# Reading a Binder Interface, One Substitution at a Time

The target is a DUF1971 domain-containing protein from bacteria, and the binder is a 73-residue miniprotein.

Target sequence: MRSSYKSSFLRPFAQSMERPITGFDTDSEGDPIAILTCGHAQHVRHDPPFINRPWVTSKQGREGMIGKALNCVRCDQFELPDYFVPYKRTAVFTEETVPAGLRKDHSTKTGVWGKIIVEAGKLRYRVDTLNVDTELSAETVGVVVPEVLHNVEPQGPVRFFVEFYRAPDKEA

Starting binder sequence: QAVFTLAERAETGRYARRYFRIFKRLAPRMSARDADRFYRRFALRIGRRFYRRHGAPLTLRLLAAFQAEVENQ

Structure prediction before any mutation:
Amino acid sequence: MRSSYKSSFLRPFAQSMERPITGFDTDSEGDPIAILTCGHAQHVRHDPPFINRPWVTSKQGREGMIGKALNCVRCDQFELPDYFVPYKRTAVFTEETVPAGLRKDHSTKTGVWGKIIVEAGKLRYRVDTLNVDTELSAETVGVVVPEVLHNVEPQGPVRFFVEFYRAPDKEA
Amino acid sequence: QAVFTLAERAETGRYARRYFRIFKRLAPRMSARDADRFYRRFALRIGRRFYRRHGAPLTLRLLAAFQAEVENQ
């Protein structure tokens, strides 16, 4: 039933939102979820006859799906996963020192989120594929979605830096 | 072509998840045919409610996010 609904006429063909499966878990109700490279979790239920996913019912079936992509329905909401950790940051940039590459469309690598932190002034932040065009300031942190093209533009004097986030390393 | 702030994108996502949880609790009590009809009526109802406060662009964003929740099961 849940997966048998007609496809959305409003859902974009966002190829940049396809995210490989990195692992599996269960939610608090015991329902199966897939963990994606972006850090988000999505359900992968087997509920025949409406949702036919027999592979999710065995460990071998789930393992065979590692690396296959799902379309993540969370990334376009700009929600940095809470368990991701900061691992590097840029120098503070000004309107005079911001690299030209940040003022043109660019993206982070797979699984790399960012926070754009403005210390002073104003910074225009554009994410055209997600229809975001907004102003960042000391009161408004930007969020960078992995692999999504974006750019910034100083709006006069500004000081800002970018802090990068990724999934914590797994211990053996 | 409408543009959004980050807060607007995040908030419509949170509303879609909240509405999906309500939808999920109600749908299992219905036949497959009745659930499809219920989906359409539910989507219209939340869309009208949201439109009153937020206007058309954000309502379309909400409905797209809600449909993605329903399809992602």

All structures and outcomes below are computed, inferred from a structure prediction model's view of the interface rather than measured.

## Around D76 and R45

Problem: The starting design is the first baseline. In binder helix 1, R to K at position 9 shortens the side chain but keeps its positive charge. What happens to the modelled interface?

Solution: It improves, and K9 joins the baseline. Like R9, K9 forms a salt bridge with target D76 and hydrogen bonds to the backbone of D76 and L130. It gives up packing on L130, while binder R61 gains a hydrogen bond to the backbone of target F13. Perhaps the smaller side chain simply fits better; the contacts alone do not settle it.

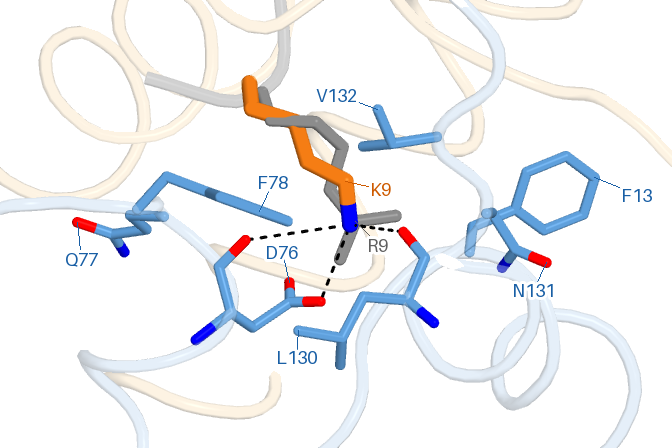
R to K at position 9, with the old side chain gray, the new one orange and target residues, including D76, F78 and L130, blue. These views use one predicted model apiece and draw its polar contacts as dashes; the text counts only contacts that most of the models share.

Problem: Two substitutions come together: L to A at position 60, in helix 3, and Q to S at position 73, at the C-terminal end. Does trimming both side chains matter?

Solution: Hardly: the variant scores level with the baseline, which stays unchanged. A60 loses L60's packing on target F13, and S73 loses the glutamine's hydrogen bond to R45. The binder's backbone still bonds to target R45 and R53 here, which may be why so little changes.

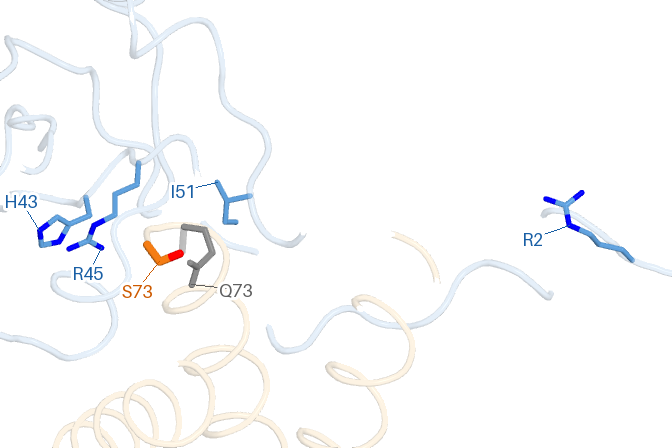
Q to S at position 73, shown with target R2, H43, R45 and I51.

Problem: K to F at position 9 is paired with D to V at position 36, in helix 2. Can an aromatic ring stand in for the lysine?

Solution: This variant underperforms the baseline by a wide margin in silico, and the model no longer places the binder with confidence. The baseline keeps K9, whose charge pairs with target D76, and D36, which only grazes S4 and Y5. Phenylalanine cannot form that salt bridge, a likely part of the loss, though the pair is not separated.

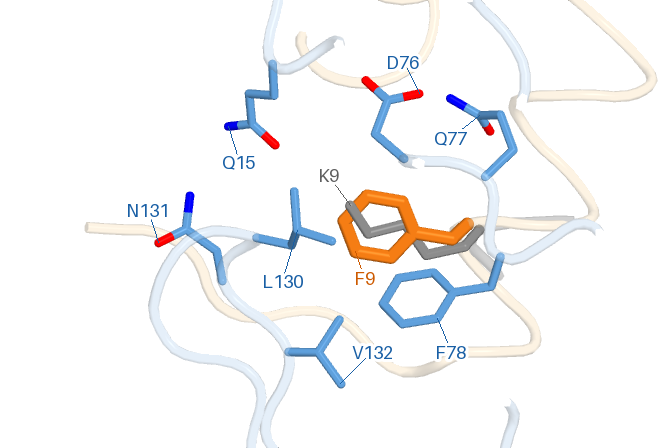
K to F at position 9, near target D76, F78, L130 and V132.

Problem: Positions 60 and 73 change again, now L to I and Q to L. Is a greasy side chain at each a fair exchange?

Solution: The modelled interface deteriorates, so the baseline stands. I60 loses the packing on target F13, and L73 keeps only a backbone hydrogen bond to R45. Leucine cannot replace glutamine's polar contact, but S73 lacked that too at little cost, so the fault may lie in the combination.

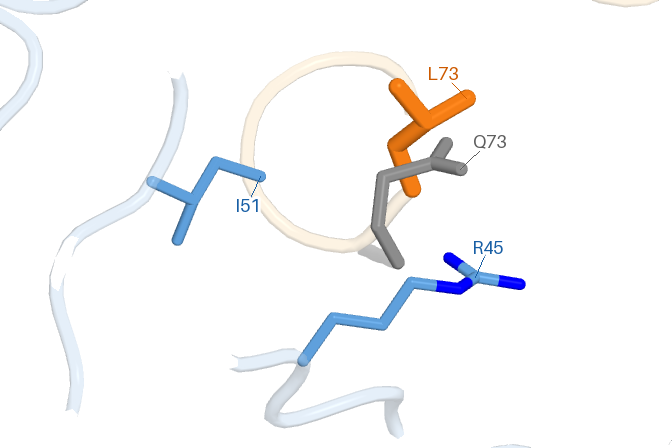
Q to L at position 73 beside target R45 and I51, with the old binder laid onto the new pose.

Problem: D to E at position 36 lengthens an acidic side chain, while E to L at position 69, in helix 3, removes one. How does the pair fare?

Solution: Far worse than the baseline, which is retained; no dependable pose emerges. In the baseline, E69 forms a salt bridge with target R74, and uncharged leucine cannot. That is a plausible cause, but the change at D36 came with it.

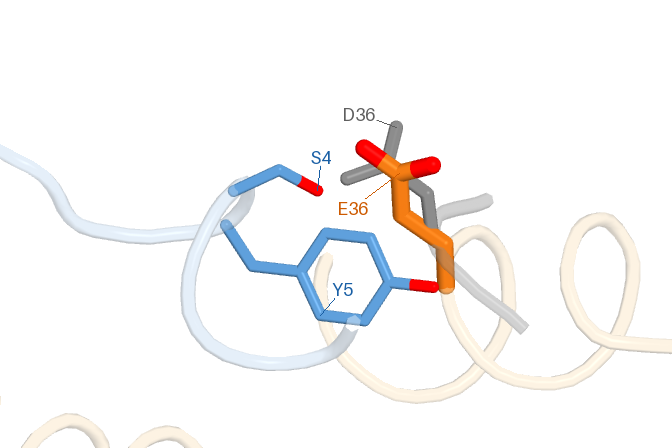
D to E at position 36 near target S4 and Y5, with the variant laid onto the earlier design's pose.

## Around F13, K6 and Y5

Problem: Near the N-terminus, A to P at position 2 is combined with R to G at position 29, in the loop between helices 1 and 2. What do they do together?

Solution: The variant outperforms the baseline in silico, and both substitutions are carried forward. P2 now packs on target P12 and F13, where A2 made only slight contact. Position 29 has no steady target contact before or after. The larger nonpolar surface of proline may help, though the credit cannot be divided.

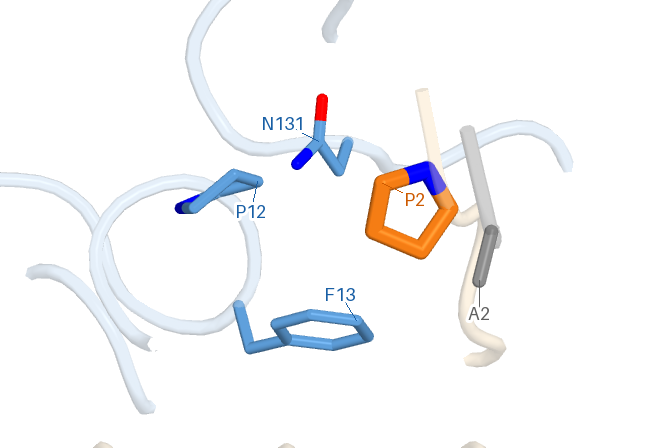
A to P at position 2, with target P12, F13 and N131.

Problem: E to P at position 71, late in helix 3, joins Q to F at position 73. Does the C-terminal end accept both?

Solution: The predicted interface collapses, with no reliable placement, and the baseline is kept. There, E71 packs against target K6 and Q73 hydrogen-bonds to R45. Proline removes a negative charge beside a lysine, and phenylalanine removes a polar group; either could contribute.

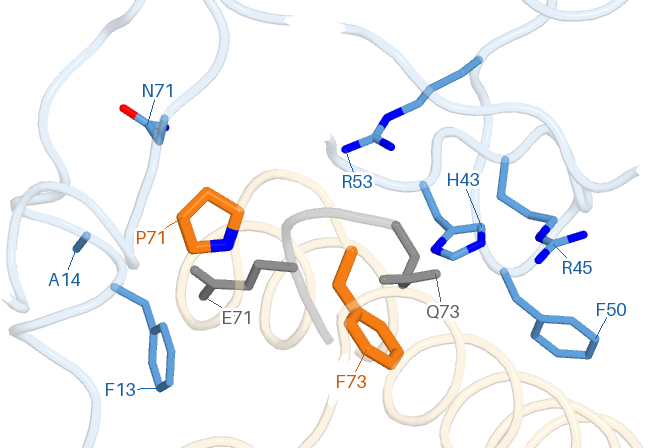
Q to F at position 73 and E to P at position 71, among target R45, F50, R53 and neighbours.

Problem: Y to F at position 39, in helix 2, is made alone. It removes one hydroxyl group. Is that noticeable?

Solution: Yes, the variant underperforms in silico and is not adopted. Yet F39 packs on target Y5 just as Y39 does. Binder F4 and A32 even gain contacts, with D133 and F50, while Q67 loses its packing on K6. The contacts do not clearly explain the decline.

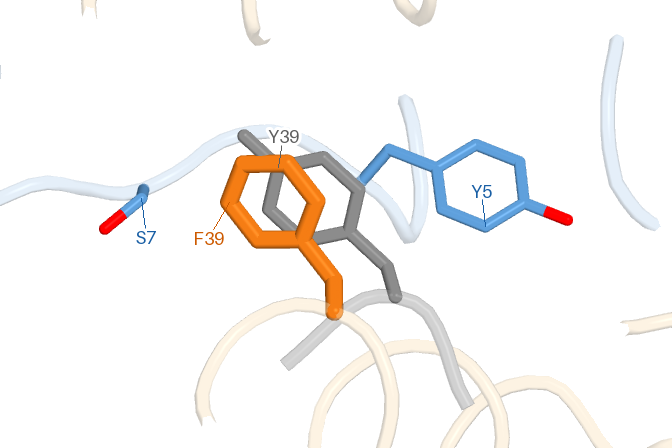
Y to F at position 39, near target Y5 and S7.

Problem: In helix 3, R to L at position 61 removes a charge and A to F at position 64 adds a ring. Where does the balance fall?

Solution: Close to even, so the baseline remains. L61 loses the salt bridge with target D76 and the hydrogen bonds to the backbone of F13 and D76. F64 packs only on A14, where A64 also reached L10 and F13. New contacts from binder V3, F4 and N72 may offset these losses.

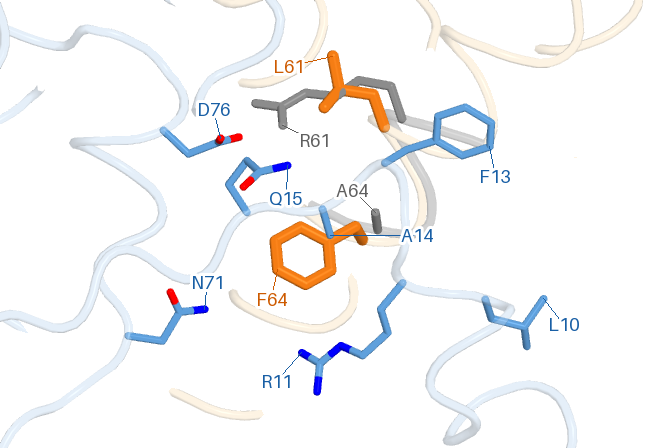
A to F at position 64 and R to L at position 61, near target L10, F13, A14 and D76.

## Around D133, E79 and R45

Problem: V to M at position 3, in the N-terminal loop, accompanies E to S at position 71. Are these mild replacements?

Solution: Not in the model, which ranks the variant far below the baseline and loses a confident pose. The retained V3 packs on target D133 and E71 on K6. Serine lacks glutamate's charge, which may matter beside K6, but the methionine could equally be involved.

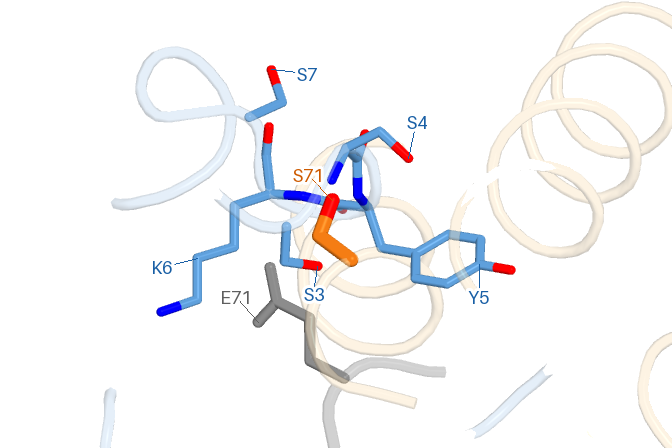
E to S at position 71 near target K6 and its neighbours, with the variant laid onto the earlier design's pose.

Problem: R to N at position 17 and A to T at position 27 both fall in helix 1. Can a shorter polar residue do the arginine's work?

Solution: The modelled interface deteriorates severely, and neither substitution is kept. R17 forms a salt bridge with target E79 and a hydrogen bond to Q77, despite having R74's like charge close by. Asparagine has no charge to offer E79, a probable cost. A27 only brushes P49, though T27's share is unknown.

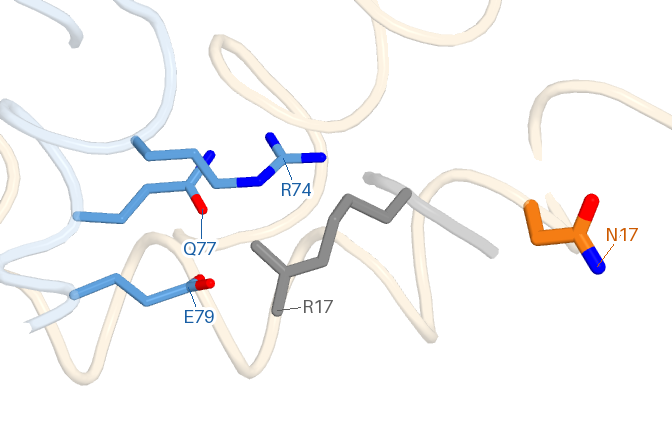
R to N at position 17 near target R74, Q77 and E79, with the variant laid onto the earlier design's pose.

Problem: K to R at position 9 restores the starting residue, now alongside A to S at position 43, in helix 2. Does the design tolerate the reversal?

Solution: It falls far behind the baseline, without a trustworthy pose, so K9 and A43 stay. R9 held the salt bridge with target D76 in the starting design, so charge cannot be the explanation. A43 has no steady target contact, and the contacts leave the size of the drop unexplained.

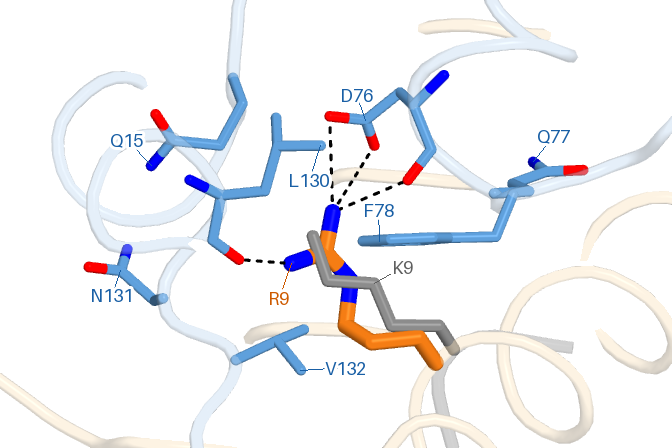
K to R at position 9, near target D76, F78, L130 and V132.

Problem: K to R at position 24 preserves a positive charge in helix 1, while A to G at position 65 trims helix 3. Is this a small change?

Solution: Small in chemistry, large in outcome: the variant ranks far lower, its pose uncertain, and the baseline is unchanged. K24 already sits near the like charge of target R45, and arginine would not relieve that. A65 merely grazes A14, so the contacts give no firm reason.

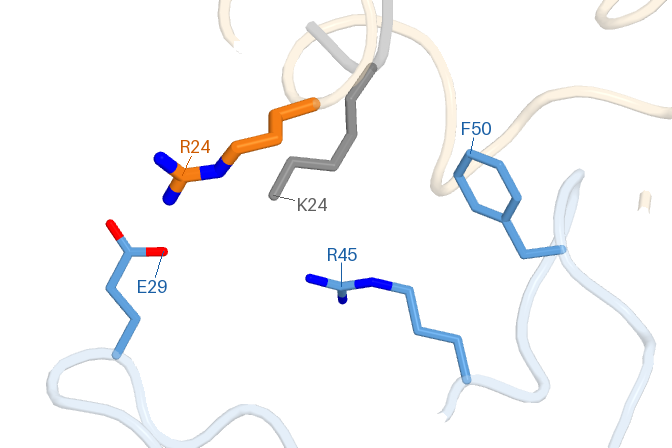
K to R at position 24 near target E29, R45 and F50, with the variant laid onto the earlier design's pose.

## From F13 to F78

Problem: A to M at position 64 adds bulk, and E to D at position 71 shortens an acid. Does helix 3 accommodate them?

Solution: Only at a cost: the variant underperforms in silico, and the baseline holds. The pose shifts. M64 packs on target F13, A14 and Q15 but loses L10, and D71 makes only slight contact with K6 and R53. P2 also loses P12 and F13. Methionine's size may push the helix out of place.

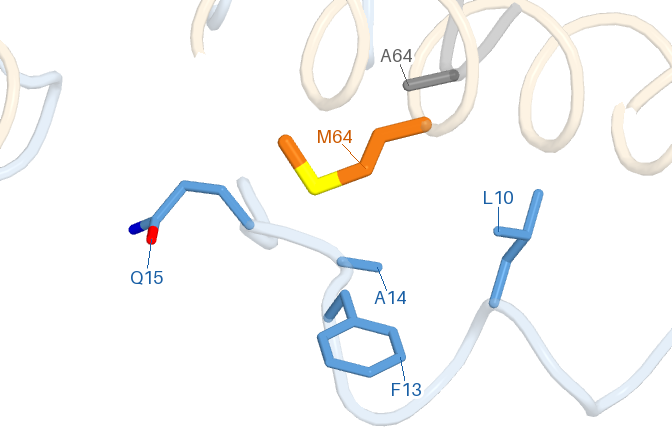
A to M at position 64, with target L10, F13, A14 and Q15.

Problem: E to N at position 69 and N to V at position 72 alter polar residues near the C-terminus. Which matters more?

Solution: The pair cannot say, but together they are far worse than the baseline, which survives intact. No pose is convincing. E69's salt bridge with target R74 needs a negative charge, which asparagine lacks. N72 packs on N71 and V73, and the effect of valine there is not isolated.

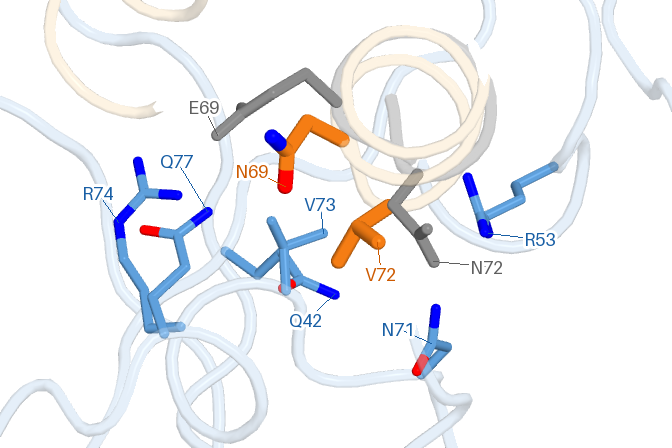
N to V at position 72 and E to N at position 69 near target N71, V73 and R74, with the variant laid onto the earlier design's pose.

Problem: F to Y at position 4 adds a hydroxyl in the N-terminal loop; L to S at position 63 swaps a nonpolar side chain for a polar one. What follows?

Solution: A steep predicted loss, with the binding pose no longer clear, and the baseline stays. F4 packs on target F13, and L63 on L10. Serine is small and polar, a poor replacement against a leucine, which may explain some of the damage.

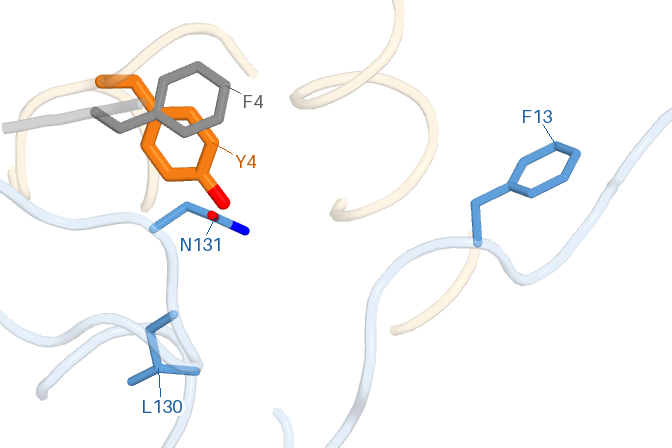
F to Y at position 4, near target F13, L130 and N131.

Problem: F to H at position 23, in helix 1, comes with A to Q at position 65. Can new polarity pay its way?

Solution: Not here: the modelled interface deteriorates, and neither is adopted. Q65 does gain hydrogen bonds to target D76 and Q77, but H23 loses F23's packing on F50. K9 and Q67 also each lose a hydrogen bond to the target's backbone. The gains probably do not cover these losses.

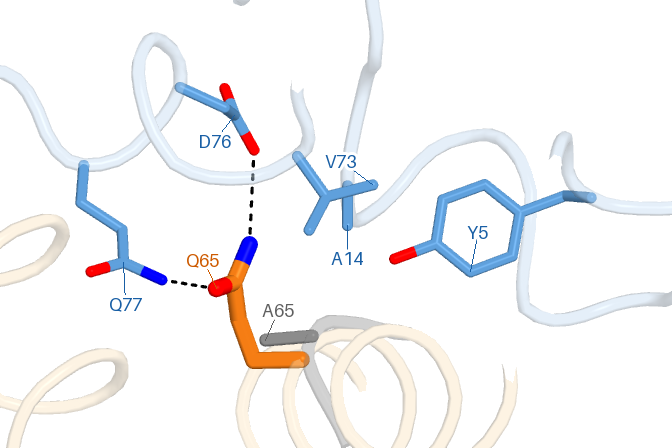
A to Q at position 65, with target A14, V73, D76 and Q77.

Problem: A to Q at position 10, in helix 1, is paired with P to R at position 28, in the following loop. Does the longer reach of both help?

Solution: The variant outperforms the baseline in silico, and both substitutions enter it. Q10 packs on target F78 and hydrogen-bonds to its backbone, while R28 forms a salt bridge with E29; A10 and P28 made only faint contacts. L6 trades packing on Y125 and V132 for T134. The added polar and charged contacts likely help, but their shares are unknown.

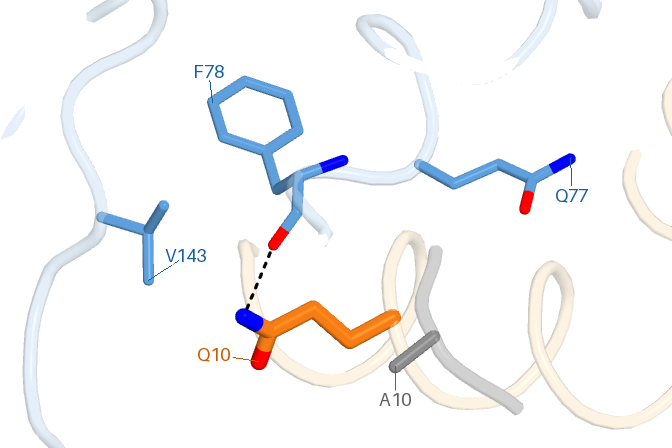
A to Q at position 10, near target Q77, F78 and V143.

The overall best design therefore carries K9, P2, G29, Q10 and R28, and is predicted to be far better than the start.

Final binder sequence: QPVFTLAEKQETGRYARRYFRIFKRLARGMSARDADRFYRRFALRIGRRFYRRHGAPLTLRLLAAFQAEVENQ

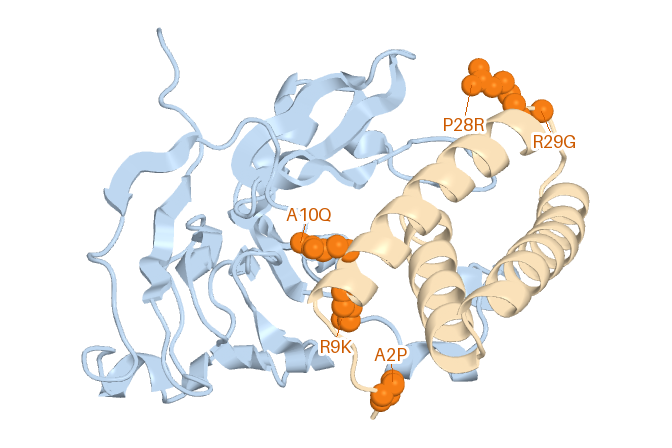
The whole final complex, target pale blue and binder pale orange, with the side chains that differ from the start as orange spheres.

## What this target wants from a binder

The predictions favor a nonpolar patch bordered by matched charges. Around target L10, P12 and F13, the final model uses P2, F4, L60, L63 and A64. Small or nonpolar side chains suit this area, but bulk at position 64 brings no gain: phenylalanine is neutral and methionine worse, each in a pair.

At position 9, lysine is favored facing D76. Arginine ranks lower alone and much lower beside A43S, so positive charge is not the whole story. R17 facing E79 and E69 facing R74 look worth keeping; both uncharged replacements at 69 fail badly in the model, though always with a partner change. Position 71 also favors glutamate near K6, with the same doubt. R61's charge seems less essential, since its loss alongside A64F is roughly neutral.

Position 10 suits a polar side chain that reaches F78, and position 28 a positive one near E29, though these were tested only together. At position 73, serine is tolerated with L60A, while leucine and phenylalanine accompany losses, so a polar residue is the safer choice beside R45. Y39 is best left as tyrosine, for reasons the contacts do not reveal.